# A nanobody against the helix and strand face of an Fe2OG dioxygenase

An arginine on a helix is the most distinctive residue of this site, which also takes in neighbouring strands and loops. The target is an Fe2OG dioxygenase domain-containing protein from Chlorophyta, possibly a single domain of it, and the binder is a nanobody. All structures and binding outcomes here come from computation, not experiment.

Target sequence: MQPQDGGFSPAVRDLLYERTGVDYDSCLINFYEDGKCGMRYHVDPLYGKWTPHQAVVSLGDTRTFIFREISDYDSRWLYRVSNGDMVHMFGDCQDRLQHCIRVERRADDAGPRMSLVFKQRIRGEDGAFLLP

Starting nanobody, numbered sequentially rather than by an antibody scheme: QVQLVESGGGLVQAGGSLRLSCAASGFTLSDYNTYWYRQAPGKEREWVAAILDIEGNTRYADSVKGRFTISRDNAKNTVYLQMNSLKPEDTAVYYCNVADPFIILPRDEYWGQGTQVTVSA

The two are predicted to dock like this:
Amino acid sequence: MQPQDGGFSPAVRDLLYERTGVDYDSCLINFYEDGKCGMRYHVDPLYGKWTPHQAVVSLGDTRTFIFREISDYDSRWLYRVSNGDMVHMFGDCQDRLQHCIRVERRADDAGPRMSLVFKQRIRGEDGAFLLP
Amino acid sequence: QVQLVESGGGLVQAGGSLRLSCAASGFTLSDYNTYWYRQAPGKEREWVAAILDIEGNTRYADSVKGRFTISRDNAKNTVYLQMNSLKPEDTAVYYCNVADPFIILPRDEYWGQGTQVTVSA
């Protein structure tokens, strides 16, 4: 597996390893233009392809990131994720919790924000990705 | 009230050893990731080692791997950095830092005064 797969720099990969202990190999980007852009509550299924580790790095304007229990929607944790903040999901997080980026009341309630979503592919005993 | 206090620095000959301590009060260290960083004069702060969450998994920068060992004593609520085979290039102020394992803030909100390590040739 090459560091350039998924399109992120060695410096970011090193920082993620230093802070999480996980060697990430994939990155996807979500863009939120303004406060009317968000992401509904969801899980990120592993599909037999991804390890449970996921790191979400926020760039740009501050947004509200919310976890909630699938078994009890009133059990919630709200975080203000600002430029450079990281949410680290692991273990049974995707089985037990949903997460979202809250849609604000008005477009002007937030400026542009990007999330960098880092994932790690499952590897077989030979070190190759288990699934493409 | 969270407090982290670094100690154990000093002057040591090349090839020698030191043990640094990071003692915490106001919270339980084993619930958090604990990191050691160092900063030499004229250089940027660099990561040295980490002990991660309740399972205590450890990670090391390549420059110290095999020479330094991070460990935690839960009874004393203290993280240690055992530094062996010290070299002049290990000379720096050493800082400890903690982070919630779920919300990892890369902002440097608190860097205590640190503890000076000086390795003479």

The arginine is target Arg19, which accepts no other charged partner in the starting pose but hydrogen-bonds with binder Tyr35, Tyr37 and Asn97. The binder's CDR3 runs alongside the target strand from Asp85 to His88. Each mutant carries replacements in the nanobody and is compared with the reference, the best design so far.

## Contacts around target Arg19 and Asp85

The first mutant combines Ala99Ile and Arg107Val in CDR3. Ala99 only grazes target Arg19, while Arg107 forms a salt bridge with target Asp85. The mutant is far inferior by the score and cannot be placed reliably on the target. Valine cannot keep the salt bridge, and isoleucine may crowd Arg19.

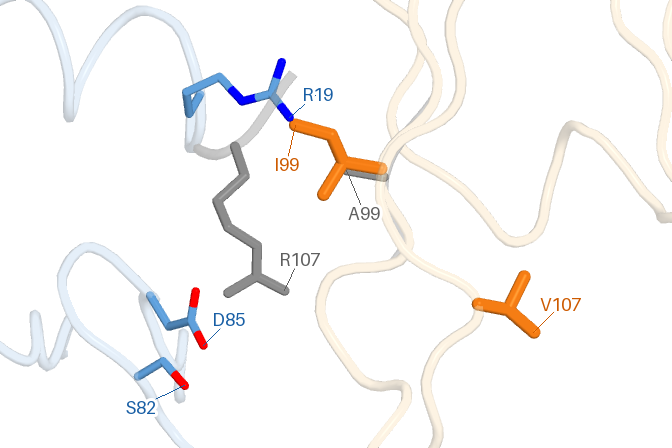
Arg107Val and Ala99Ile overlaid on the reference pose near target Arg19, Ser82 and Asp85, with old side chains gray, new ones orange and target residues blue. Only one of the repeated predictions is pictured each time, with dashes for its possible hydrogen bonds; only those that persist from model to model count as bonds in the text.

Tyr35Gln is paired with Arg107Trp. Tyr35, in CDR1, rests against target Arg19 and hydrogen-bonds to its backbone; Arg107 pairs with target Asp85. By the model, binding is much less likely, and no dependable pose emerges. Losing the aromatic ring, the charge or both could be responsible.

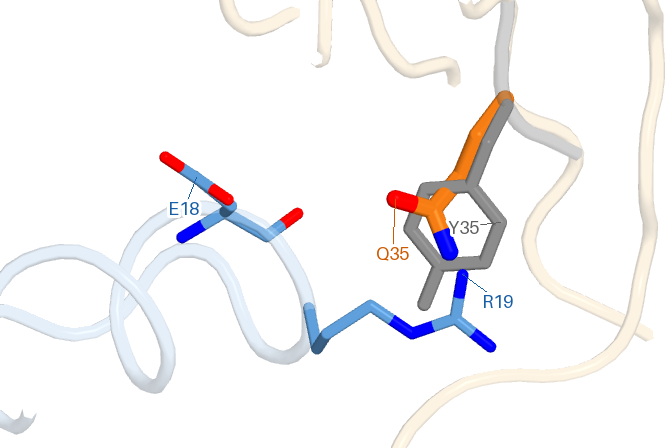
Tyr35Gln overlaid on the reference pose beside target Glu18 and Arg19.

Tyr35Thr and Ala99Gln alter the binder's close contact and its glancing one with target Arg19. The score marks this mutant as greatly inferior, with its position unresolved. Threonine keeps a hydroxyl but is probably too short to deliver it where tyrosine does.

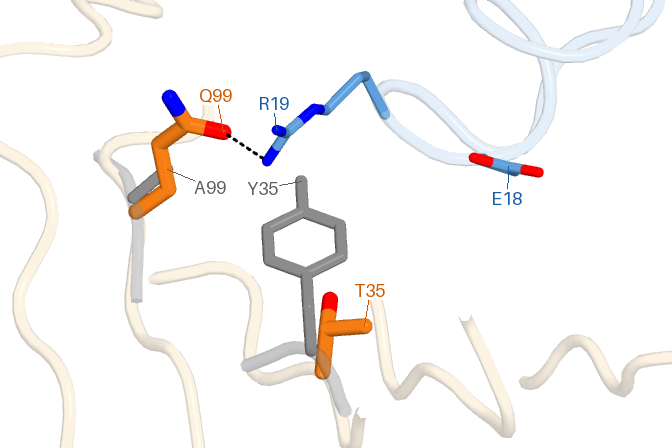
Tyr35Thr and Ala99Gln with target Glu18 and Arg19.

Leu52Phe comes with Leu105Pro. Leu52, in CDR2, lightly brushes target Arg19, Thr20 and Gly21, and Leu105 lies against target Asp85. The mutant is much less likely to bind, by the model, which finds no convincing arrangement. Proline restricts the backbone and may distort CDR3, though the two replacements cannot be separated here.

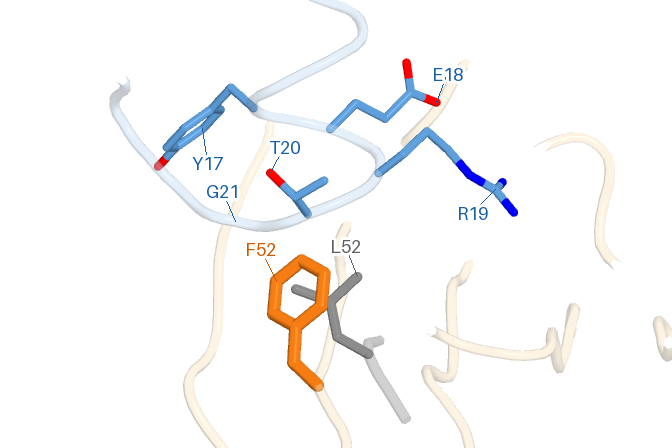
Leu52Phe beside the target stretch from Tyr17 to Gly21.

Tyr35Phe and Arg107Lys are conservative changes to the residues that hydrogen-bond to target Arg19 and pair with target Asp85. The result is far inferior by the score, with an uncertain pose. Ring and charge both survive, which suggests that the tyrosine hydroxyl, the arginine's longer, forked tip, or both matter.

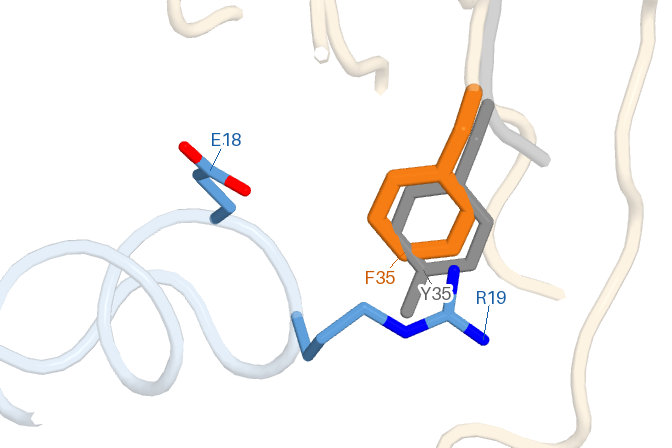
Tyr35Phe with target Glu18 and Arg19.

Tyr35Thr and Leu105Pro together replace side chains lying against target Arg19 and Asp85, respectively. Modelled binding becomes much less likely, and no placement is trustworthy. Shortened reach at one position and a stiffened backbone at the other are both plausible causes.

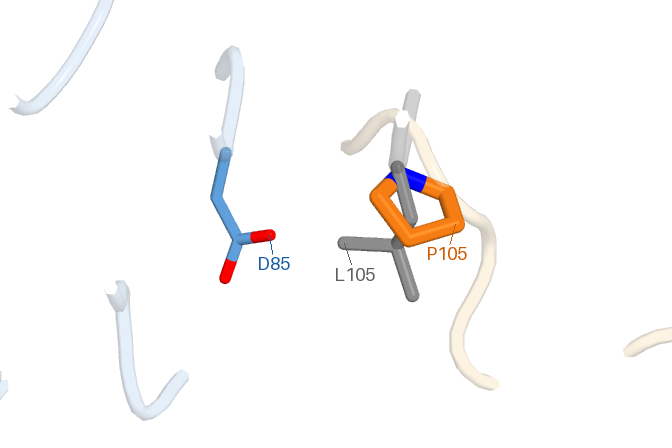
Leu105Pro beside target Asp85.

## CDR3 along the target strand

Tyr35Met accompanies Ile103Arg. Tyr35 holds target Arg19, and Ile103 nestles against target Tyr79 and Val87. By the score the mutant is far inferior, and it lacks a settled pose. Methionine has no hydroxyl to offer, while arginine would bring a charge onto a hydrophobic patch.

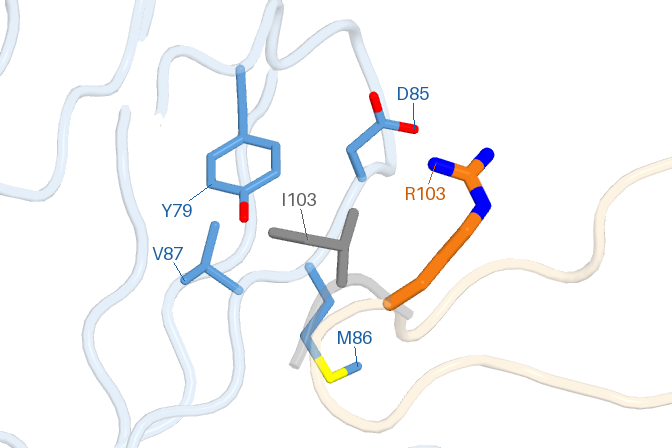
Ile103Arg overlaid on the reference pose near target Tyr79, Asp85, Met86 and Val87.

Ile103Asn and Ile104His change adjacent CDR3 residues. Ile103 covers target Tyr79 and Val87; Ile104 touches target Arg19, Met86 and His88 and makes a backbone hydrogen bond with Met86. The model finds binding much less likely and yields no reliable complex. Polar side chains probably suit this largely nonpolar packing poorly.

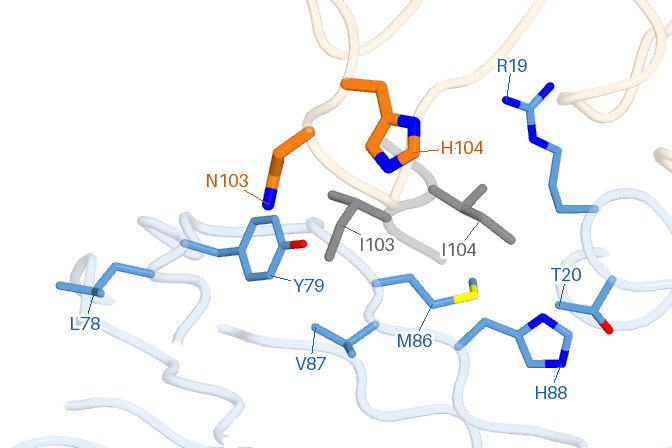
Ile104His and Ile103Asn overlaid on the reference pose near target Arg19, Tyr79, Met86, Val87 and His88.

Leu105Arg is combined with Pro106Ser. Both original residues lie against target Asp85, and Pro106 also meets target Gly84. This mutant is superior by the score and becomes the reference. Arg105 still rests on Asp85, now with a salt bridge, and hydrogen-bonds to the backbone of target Arg80. Ser106 stays against Gly84, bonds to the backbone of target Asn83 and uses its own backbone to bond with Asp85. Polar groups appear to suit this acidic patch and its accessible backbone, although the gain belongs to the pair.

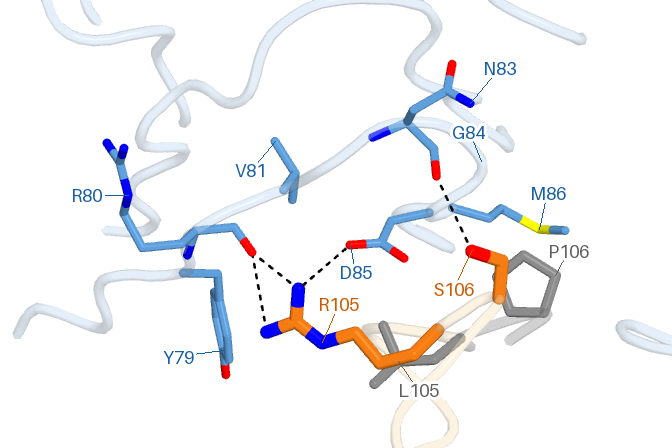
Leu105Arg and Pro106Ser with target Arg80, Asn83, Gly84 and Asp85.

Phe102Val and Ile104Leu follow. Phe102 leans on target Phe90 and Ile104 on target Arg19 and Met86, while their backbones bond with target His88 and Met86, respectively. The mutant is more likely to bind, by the model, and both replacements are carried forward. Val102 adds contact with target Phe67, Leu104 keeps the same partners, and the backbone bonds persist. Valine's compact shape and preference for strands may help, but its contribution is not isolated.

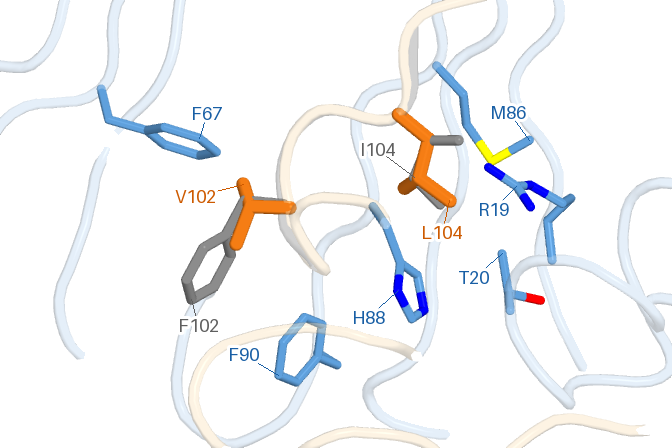
Ile104Leu and Phe102Val with target Arg19, Phe67, Met86, His88 and Phe90.

## CDR2, CDR1 and the CDR3 side chains

Leu52Val and Arg105Ala shorten a residue that skims target Arg19 to Gly21 and one that bonds with target Arg80 and Asp85. The score rates the mutant far inferior, and its docking is unresolved. Alanine can supply neither arginine's bonds nor the packing leucine provided earlier, though Val52 may share the blame.

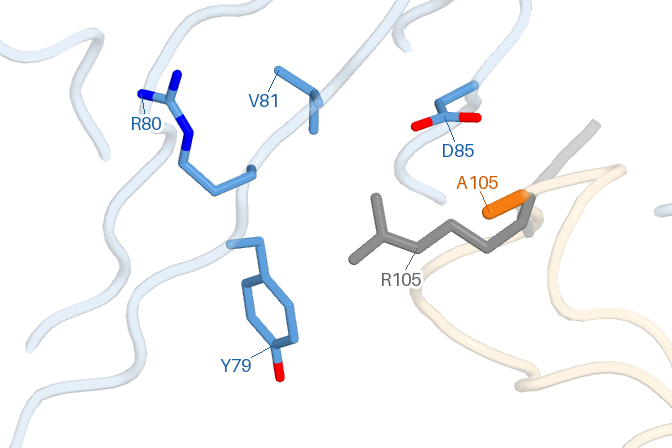
Arg105Ala with target Tyr79, Arg80, Val81 and Asp85.

Tyr35Phe is joined by Ile103Gly, altering the hydrogen bond to target Arg19 and the cover over target Tyr79 and Val87. Binding is much less likely, by the model, with no credible pose. Beyond the missing hydroxyl, glycine would leave the hydrophobic patch bare and could loosen CDR3.

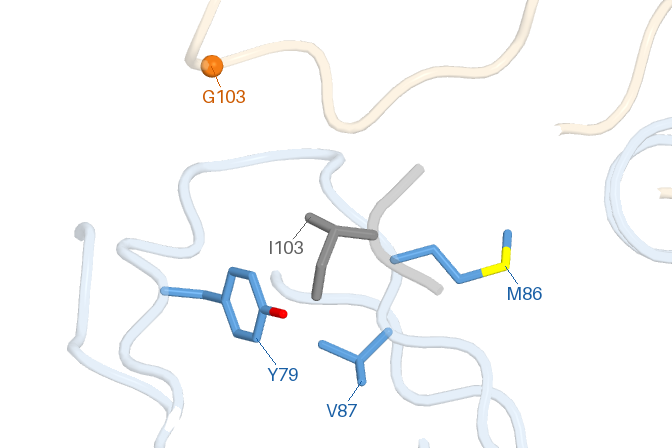
Ile103Gly overlaid on the reference pose near target Tyr79, Met86 and Val87.

Leu52Ile comes with the reversion Val102Phe. Leu52 sits at the fringe of target Arg19 to Gly21, and Val102 touches target Phe67 and Phe90. The mutant is inferior by the score, so the reference stands. Ile52 settles against target Thr20, while Phe102 keeps Phe90 and the backbone bond to target His88 but loses Phe67. That loss fits a preference for valine, without excluding an effect of Ile52.

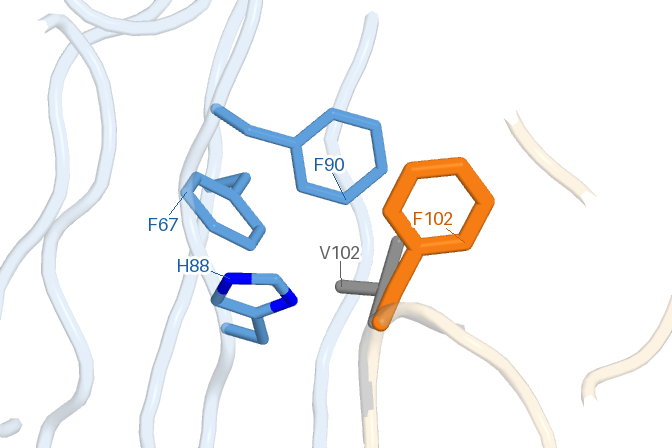
Val102Phe with target Phe67, His88 and Phe90.

Pro101Ser is paired with the reversion Leu104Ile. Pro101 bonds through its backbone to target His88, and Leu104 contacts target Arg19 and Met86. By the model, this mutant is less likely to bind. Ser101 keeps the bond and gains contact with target Phe90, and Ile104 retains leucine's partners, so the contacts do not explain the decline. Proline may help hold the loop in shape.

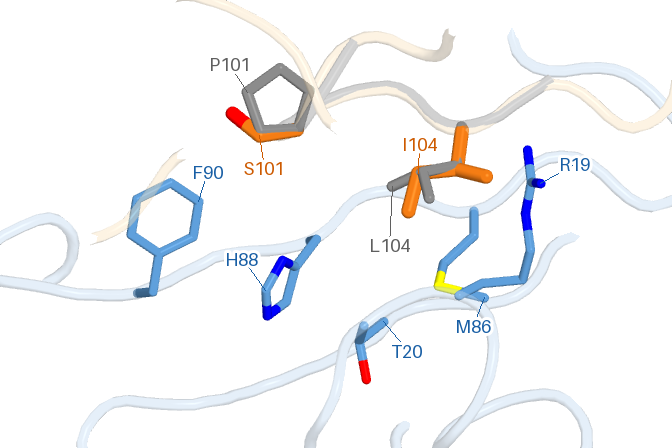
Leu104Ile and Pro101Ser with target Arg19, Met86, His88 and Phe90.

Leu52Phe and Glu55Asn both fall in CDR2. Leu52 only just reaches target Arg19, Thr20 and Gly21, and Glu55 has no lasting target contact. The mutant proves superior by the score and replaces the reference. Phe52 lies firmly against that same stretch, while Asn55 makes no steady contact. The larger ring probably fills spare space, although removing a charge at position 55 may contribute. The earlier mutant containing Leu52Phe therefore more likely suffered from Leu105Pro.

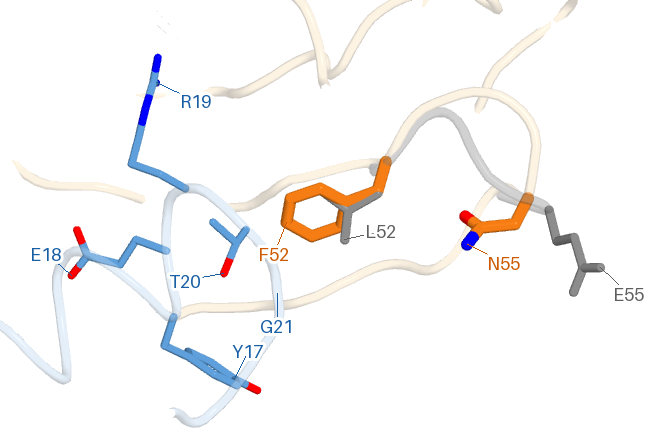
Leu52Phe and Glu55Asn with the target stretch from Tyr17 to Gly21.

## The assembled interface

The best design carries Leu52Phe, Glu55Asn, Phe102Val, Ile104Leu, Leu105Arg and Pro106Ser. It is far superior to the start by the score, and its interface is predicted with confidence.

Final nanobody: QVQLVESGGGLVQAGGSLRLSCAASGFTLSDYNTYWYRQAPGKEREWVAAIFDINGNTRYADSVKGRFTISRDNAKNTVYLQMNSLKPEDTAVYYCNVADPVILRSRDEYWGQGTQVTVSA

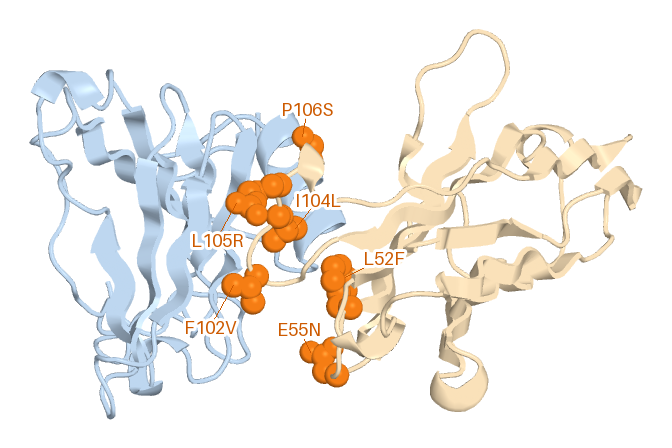
The final complex, with the target pale blue, the binder pale orange and side chains that differ from the start as orange spheres.

Around target Arg19, the predictions favor hydrogen bonds from binder Tyr35, Tyr37 and Asn97, a salt bridge from binder Glu109, and an aromatic ring at position 52. Binder Trp47 covers target Tyr17 and Glu18, and binder Arg59 meets target Tyr17 and Gly21.

Along the target strand, they favor backbone pairing with Met86 and His88, supported by binder Pro101 and aliphatic side chains at 102 to 104. Near target Asp85 and the backbone of target Arg80, they favor arginines at 105 and 107, with serine between them.

The predictions argue against replacing binder Tyr35 or Arg107, placing polar residues or glycine at 103, histidine at 104, or proline or alanine at 105. Because every mutant pairs two replacements, these preferences are inferences rather than isolated effects.